Client: A glutamine on one of the target's helices sits amid the site this nanobody covers. The target is a four-helix bundle protein from Bacteroidota.

Target sequence: MRNFKKYDIWKLSHALTLNIYQITQEFPSKERFQIISQMQRAAYSIPSNISEGAGRQSDKEFNRFLQYSLGSAHELEYFILLSKDLSYIDEKTYIQIDQRINILKSKMYSLSQRLIGG

Starting nanobody: QVQLVESGGGLVQPGGRLRLSCAASGFKSPGQYVQWYRQSPGTERELVAAIVVDVGIADYGDSVKGRFTISRDNAKTTVYLEMNSLKPEDTATYYCSALYGARTYWGRGTQVTVSS

Folding the sequences together gives this model.
């Protein structure tokens, strides 16, 4: 059985999740049950699905959960753009988080390809 | 109030080495992410390297992979960029950057010039 804590994609996505919680604390309170809730869910779903997939016996099942994580990363990418366009985060913050999401997606995609090829 | 202070830049010959430092009081927070960017006049900023400070996971831009190493001190108050096999193309102002809350902080930059 795989240890999810040893995967770089888990460590990176967990760190990203912590930062999303910090970022959204400064959003307008009217967004608590709107963009804040959706962003936090998209963020923690990435490491959560990696964790669940790592507990599966087969590479095929692990890859299925990794696809869920990729989907959540795409959703978070949209919400970060939306947050910039609504002026909830500045341009510099958008650039930094956007790059982190894309690095994370690339690493998850690479693992997915190895699981399929294997 | 976060202040990022870069140091270690200078003039070096091709093939040389430099170590840049970025110091801040707040790098100990869980999940803290620190990046080095560089920019030459008339160009857009280029990501050079990044590190998640508490776990030490690093990532690098393609143009510097294998030549540069990002690290941090044991106290996790300083992030370093060790630059080896320097090329004239590496000439730029180097900035460190970190996210605190909803805001991203940048240092003033340190100049690196690689010329014979």
């Amino acid at each position: 059985m795989r240890n999810f804590k040893k995967y770089d994609i888990w460590k990176l996505s967990h760190a990203l999740t912590l930062n999303i919680y910090q970022i959204t604390q400064e959003f307008p309170s009217k967004e608590r049950f709107q963009i804040i809730s959706q962003m936090q869910r998209a963020a923690y779903s990435i490491p959560s699905n990696i964790s669940e997939g790592a507990g599966r016996q087969s590479d095929k099942e692990f890859n299925r959960f990794l696809q869920y994580s990729l989907g959540s990363a795409h959703e978070l990418e949209y919400f970060i753009l939306l947050s910039k366009d609504l002026s909830y985060i500045d341009e510099k913050t958008y650039i930094q988080i956007d790059q982190r999401i894309n690095i994370l997606k690339s690493k998850m995609y690479s693992l997915s390809q190895r699981l399929i090829g294997g | 109030q976060v202040q990022l202070v870069e140091s270690g830049g200078g003039l070096v010959q091709p093939g040389g080495r430099l170590r840049l430092s970025c110091a801040a009081s707040g790098f100990k927070s869980p999940g803290q992410y620190v990046q080095w960017y560089r920019q030459s006049p008339g160009t857009e900023r280029e990501l050079v390297a990044a590190i998640v400070v508490d776990v030490g996971i690093a990532d690098y831009g393609d143009s510097v992979k294998g030549r540069f190493t990002i690290s941090r001190d044991n106290a996790k108050t300083t992030v370093y960029l060790e630059m080896n096999s320097l090329k004239p193309e590496d000439t730029a102002t180097y900035y460190c950057s970190a996210l605190y809350g909803a805001r991203t902080y940048w240092g003033r930059g340190t100049q690196v010039t690689v010329s014979s």

How do they meet?

Consultant: That glutamine is Gln96, hydrogen-bonded by binder Gln35 and Ser97. The binder's CDR2 loop lies over target Asp8, Lys11 and Leu12, while CDR3 reaches target Asn19, Glu26 and Thr93. Numbering is sequential along each chain, not by an antibody scheme. All structures and outcomes here are computed, not measured. Each variant carries binder substitutions and is compared with the baseline, the best design so far.

Client: Tell me plainly whether p.Gly31Leu/p.Gly56Asp helps or harms binding.

Consultant: Neither, really, in the prediction, so the baseline stands. Binder positions 31 in CDR1 and 56 in CDR2 make no lasting target contact before or after.

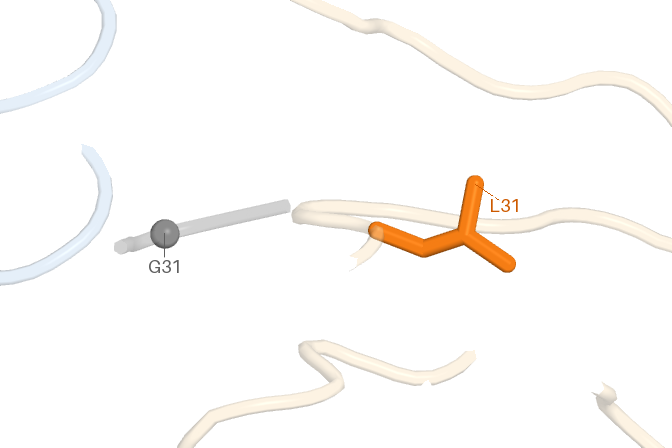
The p.Gly31Leu site, with the old binder overlaid on the new pose and no target residue near enough to draw; close-ups show old side chains gray, new ones orange and target residues blue. Here and below, any dashes link polar atoms that lie close in one sampled model; a bond that most other predictions lack is treated as absent in the text.

Client: Does p.Leu99Glu leave affinity intact?

Consultant: No, predicted affinity drops sharply. In CDR3, leucine rests against target Asn19; glutamate instead meets target Gln96 and Ile97 and forms a salt bridge with Arg100. Binder contacts with target Ile23 and Ile103 disappear, so the charge pair may come at the cost of overall fit.

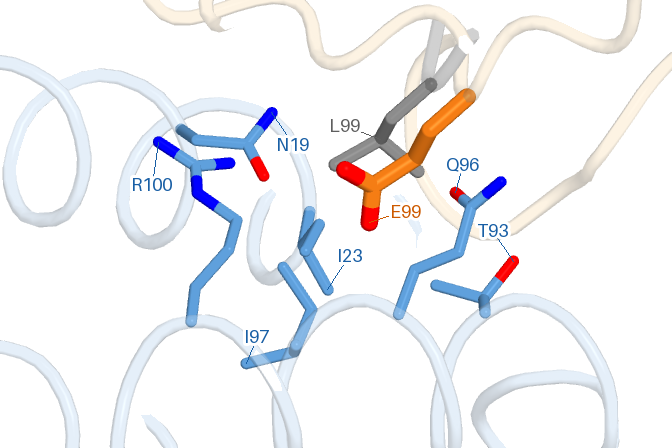
p.Leu99Glu with target Asn19, Gln96, Ile97 and Arg100.

Client: What happens to binding with p.Thr104Glu?

Consultant: It likely goes far down. This CDR3 threonine lies against target Lys92 and hydrogen-bonds to Thr93. With glutamate, the complex cannot be modelled reliably; perhaps a long, charged side chain cannot reproduce that close fit.

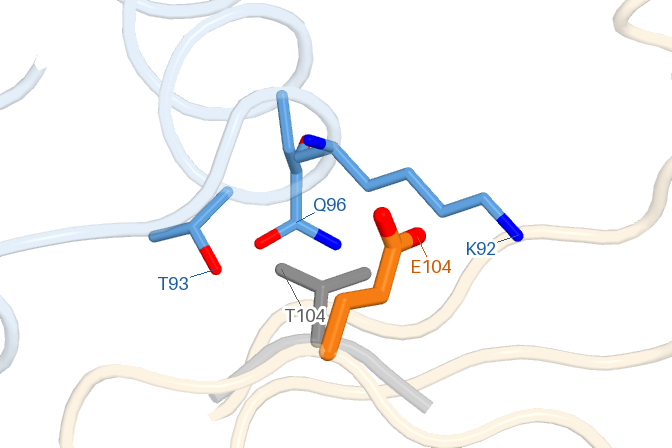
p.Thr104Glu with target Lys92, Thr93 and Gln96.

Client: I'm worried p.Ala102Val might wreck binding. Should I be?

Consultant: Yes, it is predicted to worsen greatly. Valine keeps this CDR3 position's contacts with target Ile23, Glu26 and Thr93, but binder Thr104 loses its packing against Thr93. The branched side chain may nudge the loop out of place.

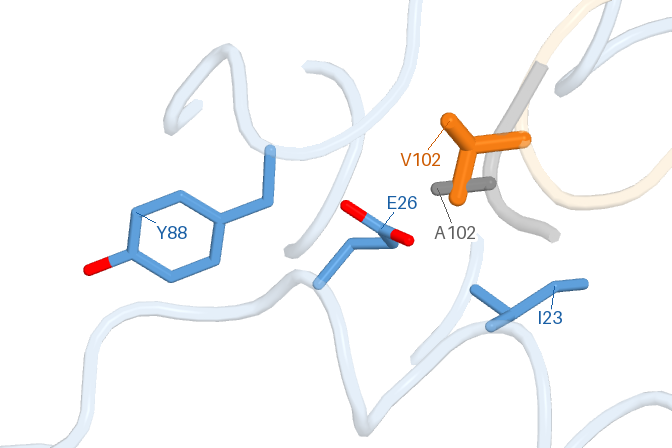
p.Ala102Val with target Ile23, Glu26 and Tyr88.

Client: Is p.Gly31Ala/p.Tyr33Pro expected to keep, gain or lose binding?

Consultant: It is likely to lose a great deal, and no dependable pose emerges. Binder Tyr33 in CDR1 leans on target Gln96 and Arg100, whereas Gly31 has no regular partner. Proline could distort the backbone, but the substitutions aren't separated.

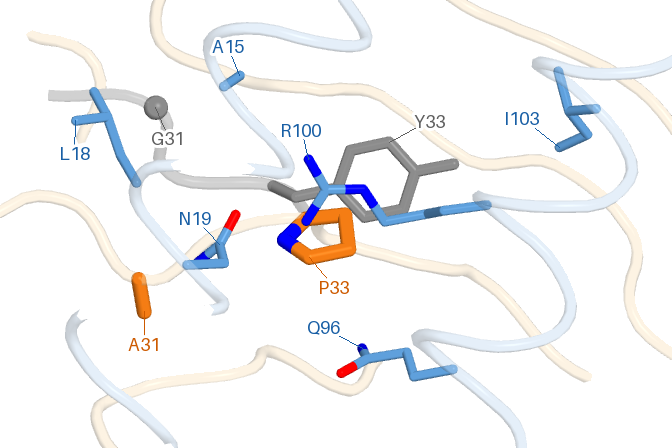
p.Gly31Ala/p.Tyr33Pro with target Asn19, Gln96 and Arg100.

Client: True or false: p.Tyr33Asn/p.Ala98His would outperform the baseline.

Consultant: True, it is predicted to, and it becomes the baseline. Asparagine's small amide hydrogen-bonds to target Gln96, which tyrosine only pressed against, and still touches Arg100. Binder Gln35 gains a bond to the Gln96 backbone. CDR3 position 98 merely grazes Gln96 either way. This pair alone cannot apportion the credit.

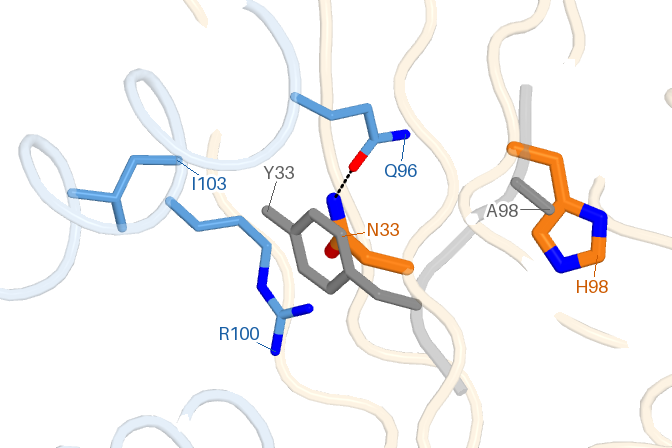
p.Tyr33Asn/p.Ala98His with target Gln96, Arg100 and Ile103.

Client: Does p.Val55Asp/p.Leu99Asn help or harm?

Consultant: It harms predicted binding badly, leaving no trustworthy pose. Binder Val55 in CDR2 sits against target Lys11, and Leu99 against target Asn19. Both greasy side chains become polar, and either change could be responsible.

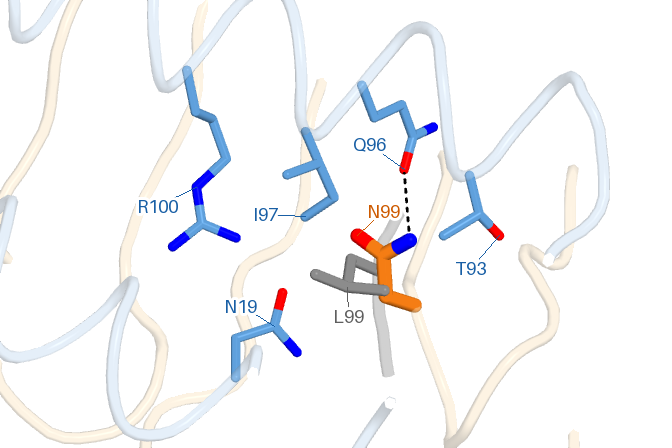
The p.Leu99Asn site with target Asn19, Gln96 and Ile97.

Client: Is affinity intact after p.Asn33Tyr/p.Arg103Lys?

Consultant: No, modelled affinity drops. Tyrosine keeps contact with target Arg100 but gives up asparagine's hydrogen bond to Gln96, and binder Gln35 and Ser97 also lose bonds to that glutamine. CDR3 position 103 only brushes target Thr93, as arginine or lysine.

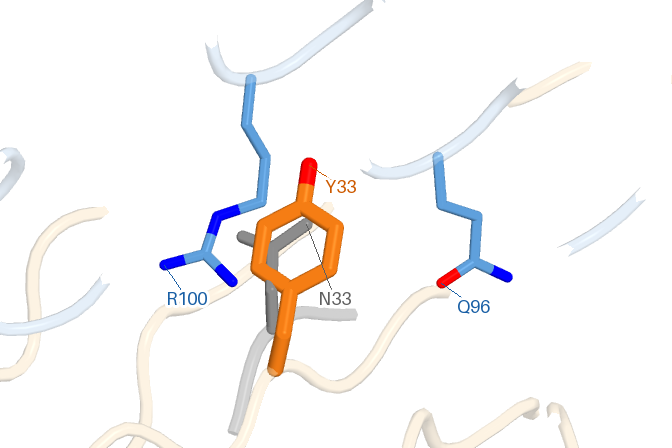
The p.Asn33Tyr site with target Gln96 and Arg100.

Client: What happens with p.Asn33Tyr alone?

Consultant: Binding likely goes down. The ring lies against target Gln96 and Arg100, but the asparagine's hydrogen bond goes, as do backbone-mediated bonds linking binder Gln35 and Ser97 to Gln96. With binder His98 unchanged, this isolates a preference for Asn33, probably because it suits that polar network.

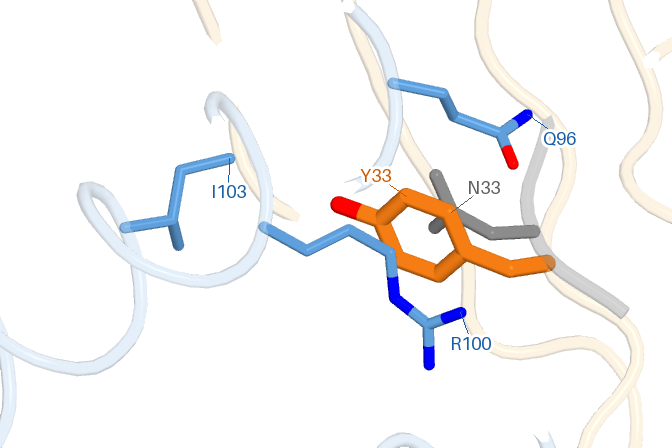
p.Asn33Tyr with target Gln96, Arg100 and Ile103.

Client: Should I worry about p.Ser97Thr?

Consultant: No, it should enhance predicted binding, and it is carried into the baseline. Threonine keeps this CDR3 position's hydrogen bonds to target Gln96, while binder Asn33 switches its bonding from Gln96 to target Asn19 and Arg100. The added methyl may steady the loop without sacrificing the hydroxyl.

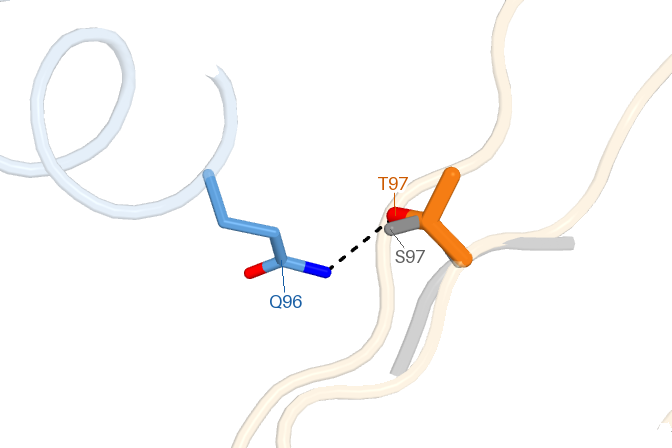
p.Ser97Thr with target Gln96.

Client: Would p.Gly101Gln/p.Ala102Gly keep, gain or lose binding?

Consultant: It is expected to lose heavily. Binder position 101 only skims target Gln22 even as glutamine, and glycine at 102 gives up alanine's contact with target Glu26. Binder Asn33 loses its bonds to target Asn19 and Arg100. Moving the glycine may reshape the CDR3 turn.

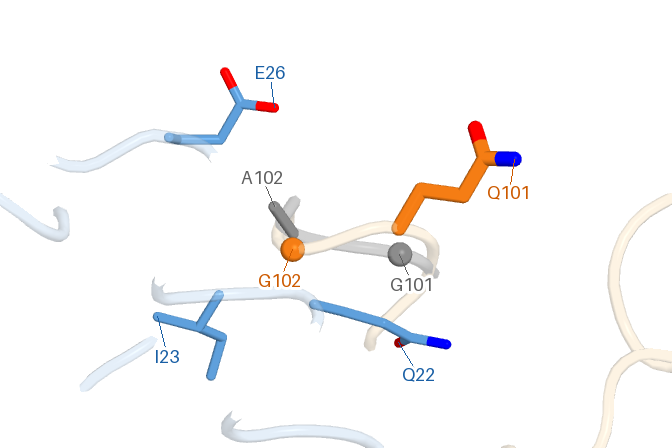
p.Gly101Gln/p.Ala102Gly with target Gln22, Ile23 and Glu26.

Client: True or false: p.Val55Ala would beat the baseline.

Consultant: False, it is predicted to fall far short. Alanine hardly reaches target Lys11, whose long hydrocarbon stem can support valine. Binder Asn33 and Gln35 also lose hydrogen bonds, suggesting that this outlying contact helps seat the whole nanobody.

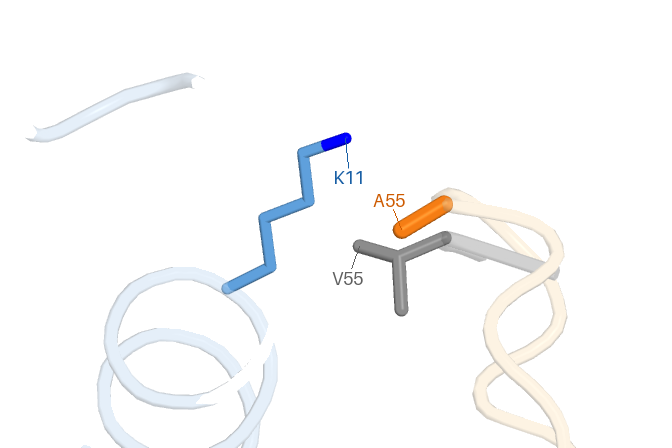
p.Val55Ala with target Lys11.

Client: Plainly, does p.Asp59Trp/p.Leu99Gly help or harm?

Consultant: It harms severely, by prediction. In CDR2, tryptophan still touches target Ile103 but forfeits aspartate's salt bridge with Lys107. Glycine removes leucine's contact with target Asn19, and binder Asn33 and Gln35 shed hydrogen bonds. Either substitution might account for the loss.

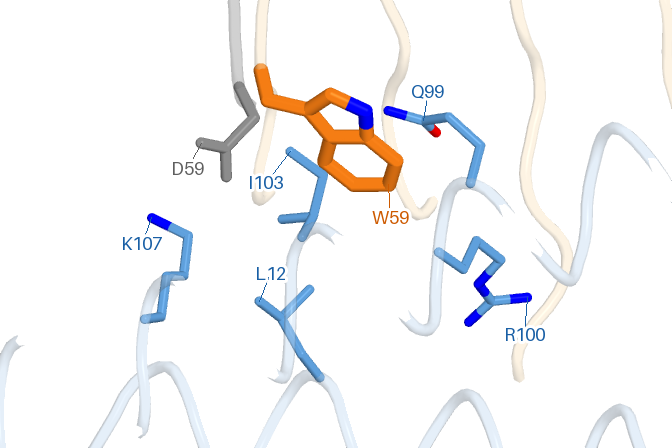
The p.Asp59Trp site with target Leu12, Ile103 and Lys107.

Client: Does p.Gly101Ala/p.Thr104Ser preserve affinity?

Consultant: No, computed affinity plunges, and the binder's placement becomes uncertain. Serine keeps a hydroxyl but lacks the methyl of binder Thr104, which nestles among target Lys92, Thr93 and Gln96. Alanine might also strain the turn beside target Gln22 and Ile23.

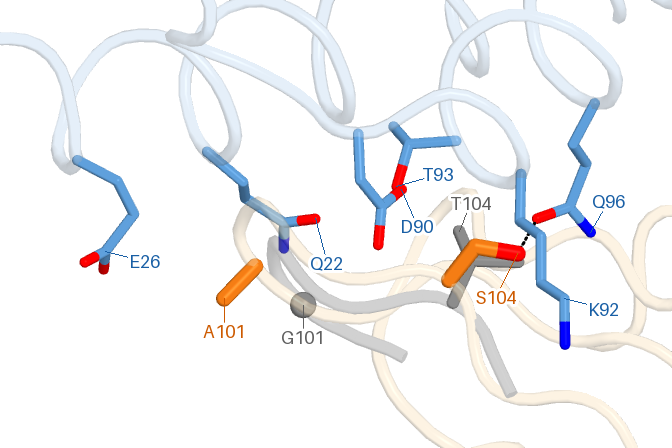
p.Gly101Ala/p.Thr104Ser with target Gln22, Lys92, Thr93 and Gln96.

Client: What becomes of binding with p.Val55Met/p.Thr97Val?

Consultant: It likely falls steeply, with no credible pose to inspect. Valine has threonine's shape but no hydroxyl to offer target Gln96, while methionine puts a longer chain where binder Val55 meets target Lys11. Both are plausible causes.

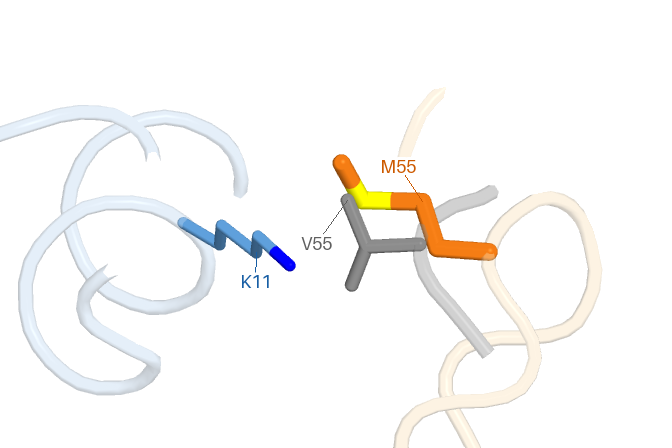
The p.Val55Met site with target Lys11, the variant overlaid on the earlier design's pose.

Client: Should I fear for binding with p.Ile57Val?

Consultant: Yes, it is predicted to worsen greatly. The shorter CDR2 side chain still meets target Asp8, Lys11 and Leu12, so its own contacts don't explain the drop. Binder Asn33 and Gln35 lose hydrogen bonds, which may reflect a shift in seating.

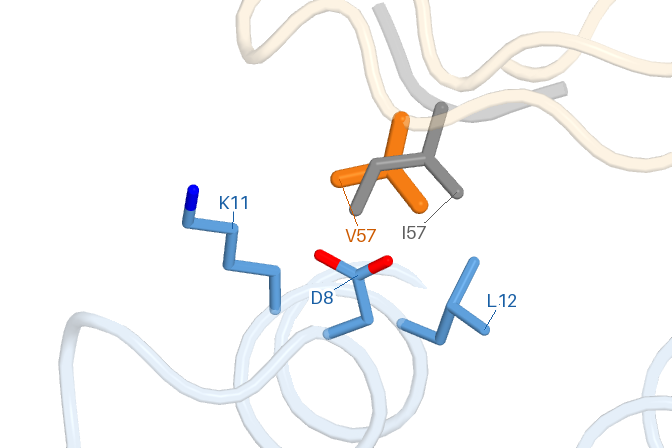
p.Ile57Val with target Asp8, Lys11 and Leu12.

Client: And p.Ile57Val/p.Thr104Tyr: keep, gain or lose?

Consultant: It is likely to lose substantially. Tyrosine reaches target Ile97 and hydrogen-bonds to Arg100, but abandons threonine's contact with Lys92 and its side-chain bond to Thr93. Binder Val57 keeps the same partners, while Asn33 again loses its bonds. Since p.Ile57Val fares badly alone, all we learn is that tyrosine doesn't rescue it.

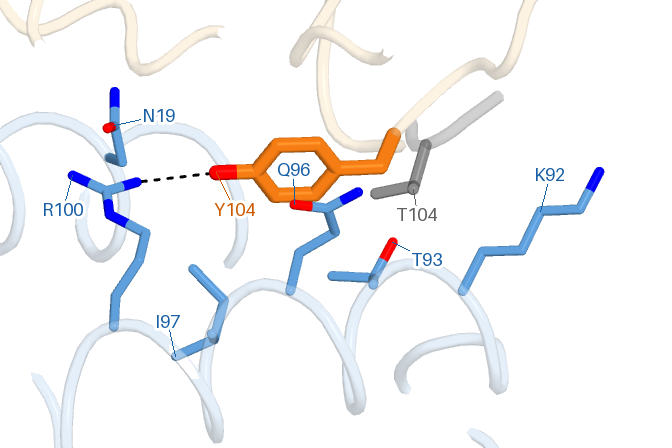
The p.Thr104Tyr site with target Lys92, Thr93, Ile97 and Arg100.

Client: True or false: p.Gly31Leu/p.Gly56Ser would outperform the baseline.

Consultant: True, in the prediction, and both substitutions are kept. Neither position holds a target contact before or after, though binder Leu99 gains packing against target Gln96 and Ile97, and Asn33 and Thr104 lose some. Replacing glycines may stiffen the loops, but p.Gly31Leu/p.Gly56Asp tied on the starting design, so the cause is unclear.

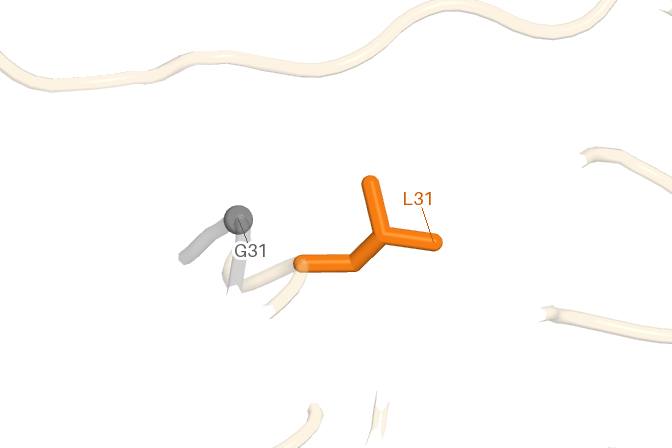
The p.Gly31Leu site, with no target residue near enough to draw.

Client: Which design comes out best overall?

Consultant: That one, p.Gly31Leu/p.Tyr33Asn/p.Gly56Ser/p.Ser97Thr/p.Ala98His relative to the start. It is predicted to bind far better than the starting nanobody, with a confidently modelled interface.

Final sequence: QVQLVESGGGLVQPGGRLRLSCAASGFKSPLQNVQWYRQSPGTERELVAAIVVDVSIADYGDSVKGRFTISRDNAKTTVYLEMNSLKPEDTATYYCTHLYGARTYWGRGTQVTVSS

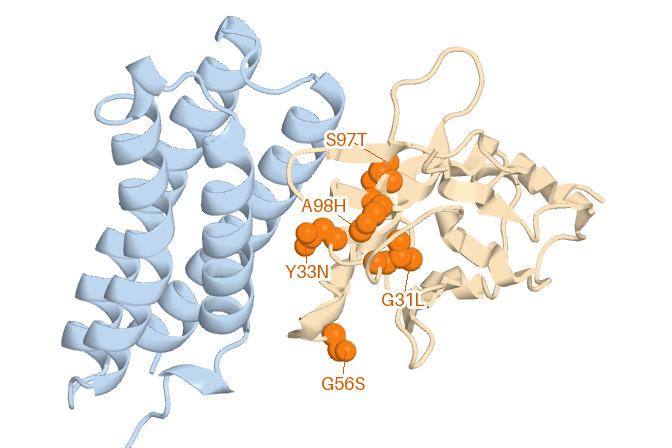
The final complex, with the target pale blue, the binder pale orange and side chains that differ from the start as orange spheres.

Client: So what does this target want from a binder?

Consultant: The predictions favor compact hydrogen-bonding side chains around target Gln96: binder Gln35 and Thr97 bond to it, while Asn33 also links target Asn19 and Arg100.

They favor closely fitted hydrophobic residues on either side: binder Val55 and Ile57 over target Lys11 and Leu12, and Leu99 between target Asn19 and Ile97. In CDR3 they favor keeping binder Ala102 small beside target Glu26, and Thr104 against target Lys92 and Thr93. The final model also has salt bridges from binder Asp59 to target Lys107 and from binder Arg103 to target Glu26, though neither is tested in isolation.

They argue against trimming binder Val55 or Ile57, enlarging Ala102, restoring tyrosine at 33, or putting glutamate at 99 or 104. Here a new local contact is seldom a good trade if the hydrogen bonds and packing around it come undone.